# Swapping residues in a minibinder for a DUF892 protein

The target is a DUF892 family protein from Alphaproteobacteria.

Target sequence: MATKSSETKTLEDLLEHGLKDMYYAENKIVKSLEKMVKAAEDEDLKAALEEHRGETEGQIATLEKAFEALGKKAQGEKCDAMDGILKEGDQLLADFKGSPAGDAAIIFSAQAVEHYEIARYGSLRNYAELLGEDEVAEMMQQILDQEGAADEKLTDLADGGINDAAAEGMEEDDEEDDGA

Starting binder: SRRIRRLIRRAENKIAEARAKLAAAQRAYAENPDGPPQYRRALERRIERLKFRLKILNKYLRKERARLRRRLRRR

This is the structural model for those sequences.
Amino acid sequence: MATKSSETKTLEDLLEHGLKDMYYAENKIVKSLEKMVKAAEDEDLKAALEEHRGETEGQIATLEKAFEALGKKAQGEKCDAMDGILKEGDQLLADFKGSPAGDAAIIFSAQAVEHYEIARYGSLRNYAELLGEDEVAEMMQQILDQEGAADEKLTDLADGGINDAAAEGMEEDDEEDDGA
Amino acid sequence: SRRIRRLIRRAENKIAEARAKLAAAQRAYAENPDGPPQYRRALERRIERLKFRLKILNKYLRKERARLRRRLRRR
């Protein structure tokens, strides 16, 4: 992003920047979630990731409505932070594929994504509120609630057996019972 | 066999905690039928999360109990 040194940046500029940043990020995250779904072995993890992929597609549409509410063109700006998080996620996906820790590694990467989003959408909601952009603030809150719920599901899956199994380093003899 | 029993105990403890939290959330919801809509929706989400958590923990507990039974049969 190029800015003139003579212009004073405002909270309105930061809100717009953050929306563009997240628009870029969400479009990348949708594709990354597809990879994670295919790589996940635990069926409940697969289902949670696929559900969140659908939510993320909806979030892209919600961001487009947020731009419209501001009278702005929907467009992304490269998000270096998310690019880095997803690059590391892709590496871990490949490195841990088929291992006892594969699903744990997926959750490890997915939660980094979720917490980045939680931080940004929390900020964007607050900025929109302060600027009197109540429709945008409600949209950011809606997305924030979805990200929080997705993160909580991932925690419950990790804590509900995936990480314990990874710590044993064993194939699950009982996956057949569980798969029924 | 000691490792499997430890995992079973961990799951049982987490289930007990989640059941208590679920019961508390369900009670709060029932006691506030005319409460603020935002508060009631937050309780609905909490109840749904705790039900999901219990589903996952119970599934894992069944897997570990079956694994223990298989190990004991080898004795």

All structures and binding outcomes here are computed predictions, not laboratory measurements.

## Round 1

Binder Arg10 forms a salt bridge with target Asp164, Ile56 rests on target Asp44, Leu157 and Gly160, and Arg71 has no steady partner. What do Arg10→Glu, Ile56→Lys and Arg71→Lys do?

Prediction: They are expected to hurt badly, leaving no reliable placement. Glu10 may repel Asp164, and Lys56 may bury a charge. The starting binder remains the template, the best design so far.

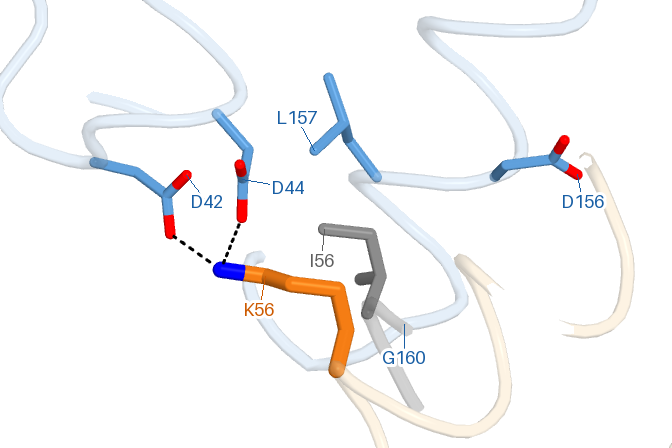
Ile56→Lys near target Asp44, Leu157 and Gly160, with the old side chain gray, the new orange and target residues blue. Here and below, any dashes link polar atoms that lie close in one sampled model; the discussion ignores those that don't recur across predictions.

## Round 2

What follows from Lys63→Arg, Arg70→Tyr and Arg71→Asn, where only Lys63 has a partner, target Glu172?

Prediction: The swaps are predicted to be tolerated, and the template stays. The binder shifts and Arg63 just grazes target Asp42, suggesting that the Glu172 bridge is dispensable.

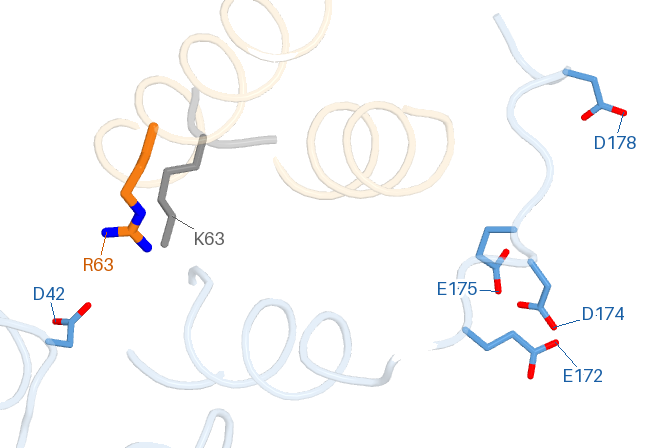
Lys63→Arg with target Asp42 and Glu172.

## Round 3

Binder Leu7 touches target Asp164 and Glu168, Phe52 covers target Lys153, Asp156 and Leu157, and Leu57 meets target Gly160. How do Leu7→Ile, Phe52→Leu and Leu57→Phe fare?

Prediction: This set is expected to hurt and is dropped. In a shifted pose, Phe57 spans target Asp156, Asp159 and Gly160, but Ile7 keeps only Asp164 and Leu52 only Lys153. A ring at 57 apparently cannot make up for the lost packing.

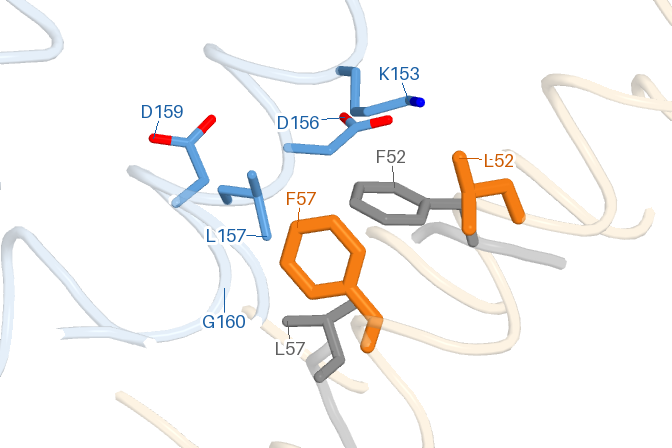
Leu57→Phe and Phe52→Leu with target Lys153, Asp156 and Gly160.

## Round 4

Binder Arg53 pairs with target Asp156 and Asp159, Lys59 pairs with target Asp44, and Arg70 is free. What about Arg53→Glu, Lys59→Leu and Arg70→Ile?

Prediction: Severe damage is expected, with no dependable pose, so the template stands. Glu53 probably repels the acids that arginine attracts, and leucine cannot form a salt bridge.

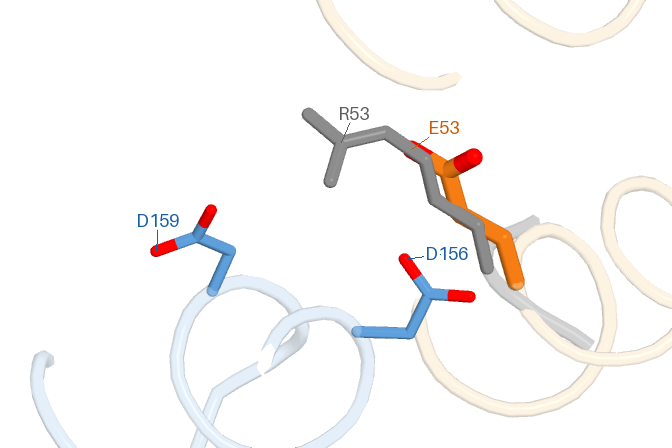
Arg53→Glu beside target Asp156 and Asp159.

## Round 5

Binder Phe52 lies on target Lys153, Asp156 and Leu157, Lys59 bridges to target Asp44, and Glu64 sits near the like charge of target Glu168. What comes of Phe52→Ile, Lys59→Met and Glu64→Lys?

Prediction: The trio is predicted to be very damaging and is discarded. Docking becomes uncertain, perhaps because losing the ring and the bridge outweighs any relief from repulsion.

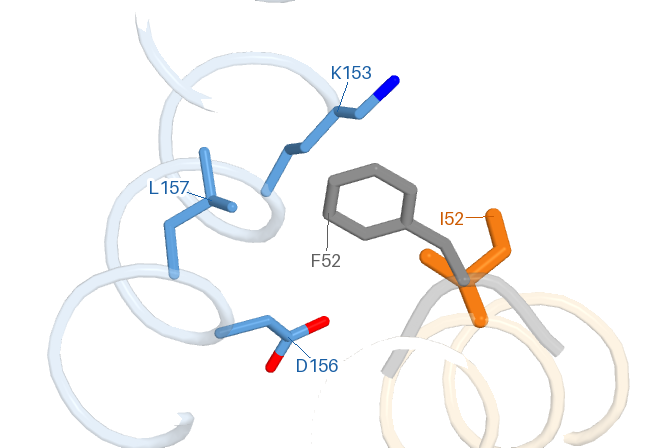
Phe52→Ile with target Lys153, Asp156 and Leu157.

## Round 6

Binder Lys14 bonds to the backbone and side chain of target Asp159, Ile56 contacts target Asp44, Leu157 and Gly160, and Lys63 pairs with target Glu172. What do Lys14→His, Ile56→Lys and Lys63→Glu bring?

Prediction: They are expected to hurt greatly, and none is kept. No clear binding mode emerges. Lys56, shared with round 1, is a suspect because it puts charge at a packing position, though it is never tested alone.

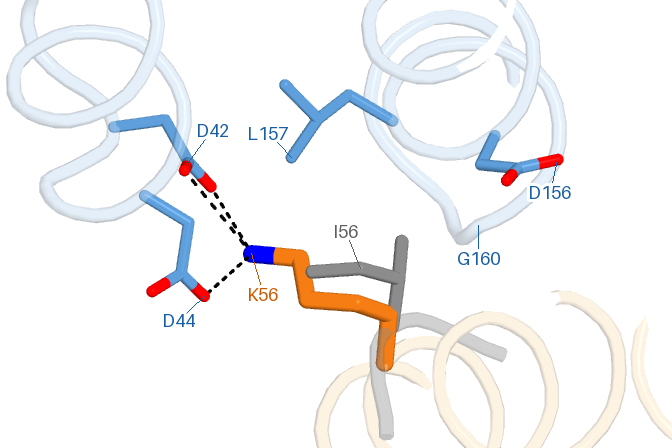
Ile56→Lys among target Asp44, Leu157 and Gly160.

## Round 7

Binder Lys14 holds target Asp159, Lys21 has no steady contact, and Arg67 pairs with target Glu168. How does the binder respond to Lys14→Met, Lys21→Arg and Arg67→Glu?

Prediction: Together they are expected to help, giving a new template. Met14 rests on Asp159, while Arg21 and Glu67 have no partner. The binder shifts, and its Arg3 and Tyr60 gain hydrogen bonds to target Asp164, which may more than repay the lost salt bridges.

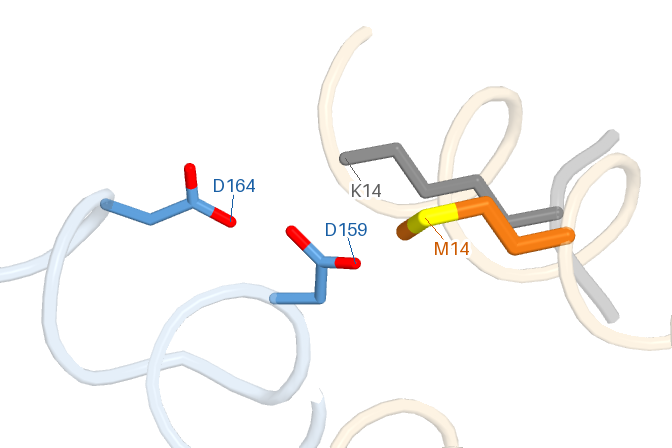
Lys14→Met with target Asp159 and Asp164.

## Round 8

Binder Arg49 touches target Glu152 and bridges to Asp156, Leu57 now meets target Asp159, and Arg75 brushes target Asp177. What happens with Arg49→Asn, Leu57→Met and Arg75→Gln?

Prediction: Little change is expected, and the template stays. Asn49 hydrogen-bonds to target Glu152 and the Ala149 backbone, and Met57 spans target Asp156, Asp159 and Gly160. Binder Met14 and Arg53 lose hold of Asp159, possibly cancelling the gains.

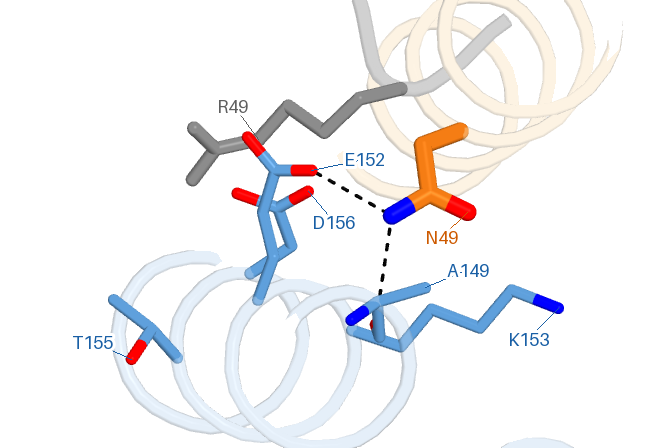
Arg49→Asn near target Ala149, Glu152 and Lys153.

## Round 9

Binder Met14 contacts target Asp159, Arg49 contacts target Glu152 and Asp156, and Tyr60 covers target Gly160 and Gly161 while hydrogen-bonding to Asp164. What of Met14→Phe, Arg49→Leu and Tyr60→Phe?

Prediction: These are predicted to be tolerated but are not adopted. Phe14 loses contact, Leu49 lies on target Ala149, Glu152 and Lys153, and Phe60 keeps the tyrosine's packing. The ring seems to matter more than its hydroxyl.

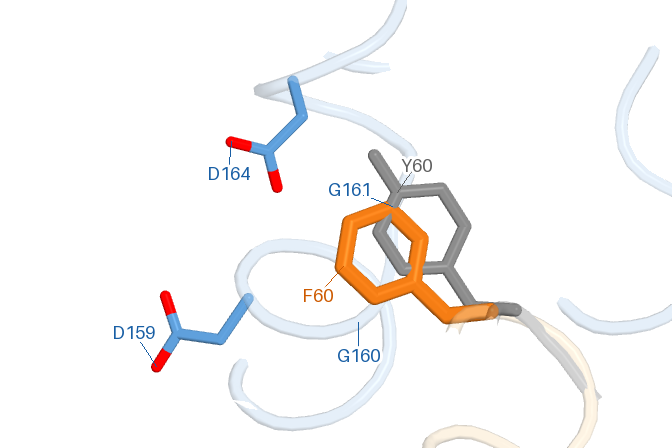
Tyr60→Phe over target Gly160, Gly161 and Asp164.

## Round 10

Binder Arg10 pairs with target Asp164, Met14 touches target Asp159, and Phe52 spans target Lys153, Asp156 and Leu157. Where do Arg10→Ala, Met14→Leu and Phe52→Val lead?

Prediction: They are expected to hurt severely, so the template holds. The binder's position is unresolved. Alanine cannot pair with the acid, and valine is probably too short to replace the ring.

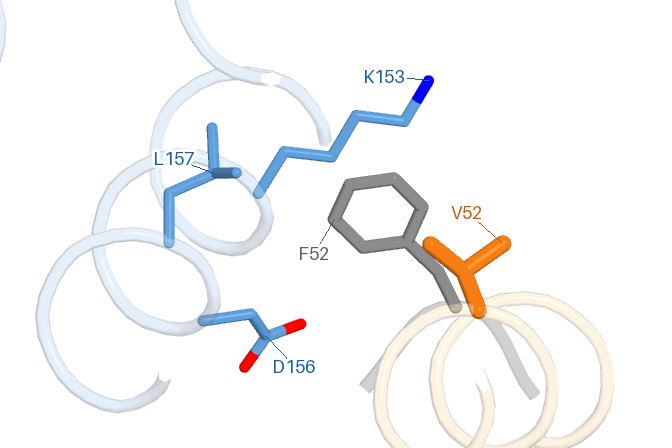
Phe52→Val laid onto the template's pose, with target Lys153, Asp156 and Leu157.

## Round 11

Binder Arg3 bonds to the backbone of target Asp164 and touches Glu168, Arg45 bridges to target Asp145, and Leu72 is free. What is the effect of Arg3→Leu, Arg45→Ser and Leu72→Val?

Prediction: The set is predicted to be highly damaging and is left behind. Leu3 lies against target Glu168 and Glu171, while Ser45 loses contact. The arginines may secure opposite ends of the interface.

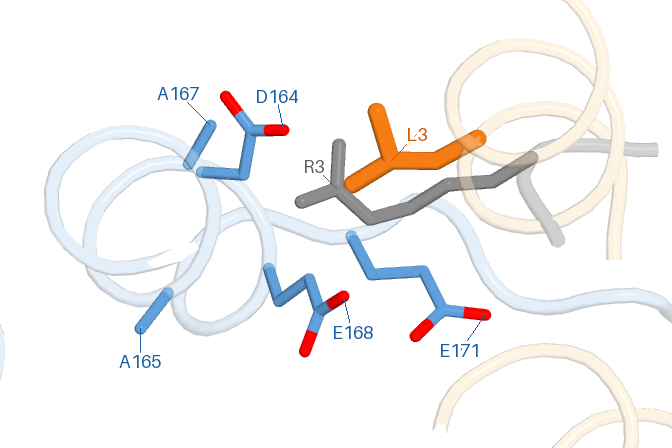
Arg3→Leu near target Asp164, Glu168 and Glu171.

## Round 12

What do Arg19→Glu, Lys55→Arg and Glu64→Leu do at binder positions that currently lack steady target contacts?

Prediction: They are predicted to be advantageous and enter the template. None of the new side chains steadily touches the target, though binder Arg3 gains a bridge to target Glu168. The contacts do not clearly explain the gain.

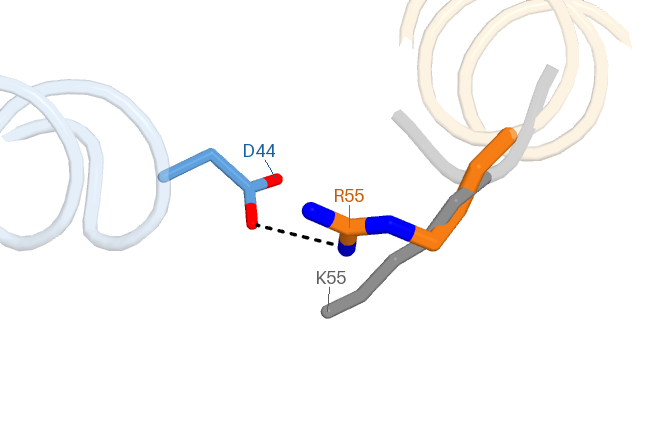
Lys55→Arg with target Asp44.

## Round 13

Binder Ser1 and Asp34 are loop residues without partners, and Arg49 leans on target Glu152. How do Ser1→Leu, Asp34→Asn and Arg49→Leu turn out?

Prediction: The effect is expected to be neutral, leaving the template unchanged. Leu49 settles on target Ala149 and Lys153, apparently an even trade.

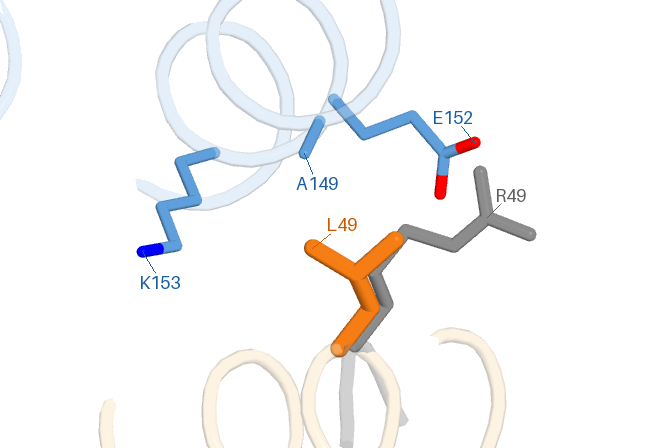
Arg49→Leu with target Ala149, Glu152 and Lys153.

## Round 14

Binder Arg3 pairs with target Glu168 and Glu171, Phe52 covers target Lys153, Asp156 and Leu157, and Arg53 pairs with target Asp156 and Asp159. What results from Arg3→Tyr, Phe52→Tyr and Arg53→Tyr?

Prediction: The tyrosines are expected to hurt sharply and are not kept. No trustworthy complex emerges. Removing both arginines' charges could explain this, so the hydroxyl at 52 cannot be judged separately.

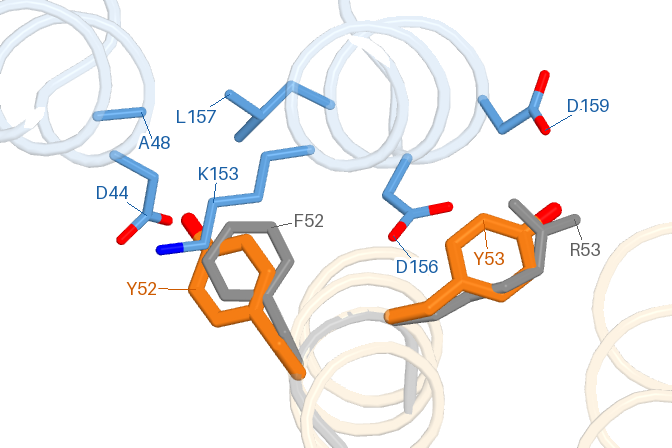
Phe52→Tyr and Arg53→Tyr laid onto the template's pose, with target Lys153, Asp156, Leu157 and Asp159.

## Round 15

Binder Arg3 and Phe52 have those same partners, and Tyr60 lies over target Gly160, Gly161 and Asp164. What about Arg3→Glu, Phe52→Val and Tyr60→His?

Prediction: Heavy damage is predicted, with no settled pose, and the template remains. Glu3 would face acids, and the smaller side chains at 52 and 60 probably cover less of the target helix.

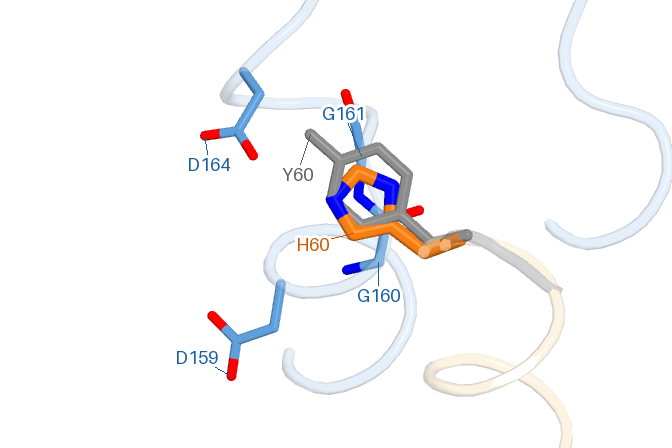
Tyr60→His laid onto the template's pose, with target Gly160, Gly161 and Asp164.

## Round 16

Binder Ala11 and Arg75 have no steady partners, and Arg49 touches target Glu152. How do Ala11→Asn, Arg49→Leu and Arg75→Gln fare?

Prediction: The combination is expected to help and becomes the template. Leu49 meets target Ala149 and Lys153, and binder Arg46 picks up Glu152. That handover may contribute, but Leu49 also appears in two neutral rounds and cannot take sole credit.

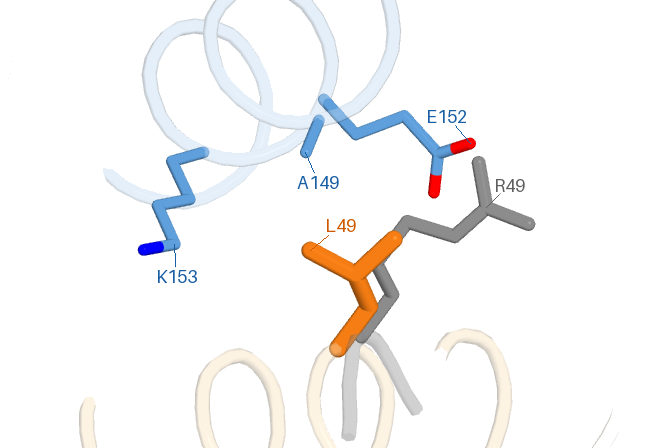
Arg49→Leu beside target Ala149, Glu152 and Lys153.

## What does this target want?

The round 16 design is the best overall, predicted to be far better than the start, with a confidently modelled interface. It carries the swaps from rounds 7, 12 and 16.

Final binder: SRRIRRLIRRNENMIAEAEARLAAAQRAYAENPDGPPQYRRALERRIELLKFRLRILNKYLRKLRAELRRRLRRQ

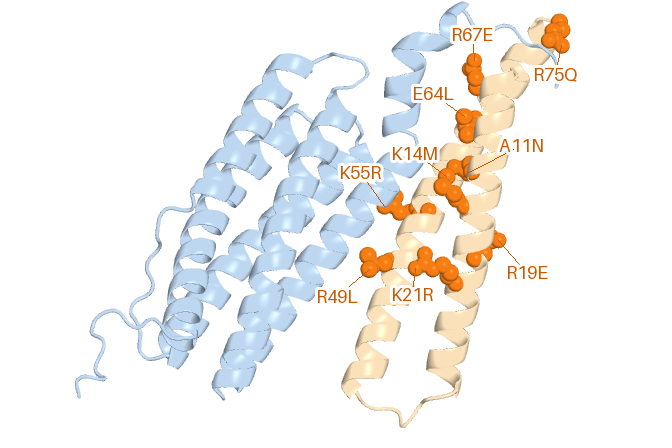
The final complex, with the target pale blue, the binder pale orange and side chains that differ from the start as orange spheres.

The predictions favor a hydrophobic strip bordered by positive charge, although grouped swaps leave each position's role an inference. The strip needs binder Phe52 on target Lys153, Asp156 and Leu157, Ile56 against target Leu157, and tyrosine or phenylalanine at 60, where the target's glycines leave room for a ring. Leucine suits binder position 49, and methionine suits 14.

Around the strip, the predictions favor binder Arg3, Arg10, Arg45, Arg53 and Lys59, facing target Glu168/Glu171, Asp164, Asp145, Asp156/Asp159 and Asp44, respectively. The bridges from binder positions 14, 49, 63 and 67 appear expendable. The changes to avoid are shrinking Phe52, putting a charge at 56, and making the favored basic residues neutral or acidic.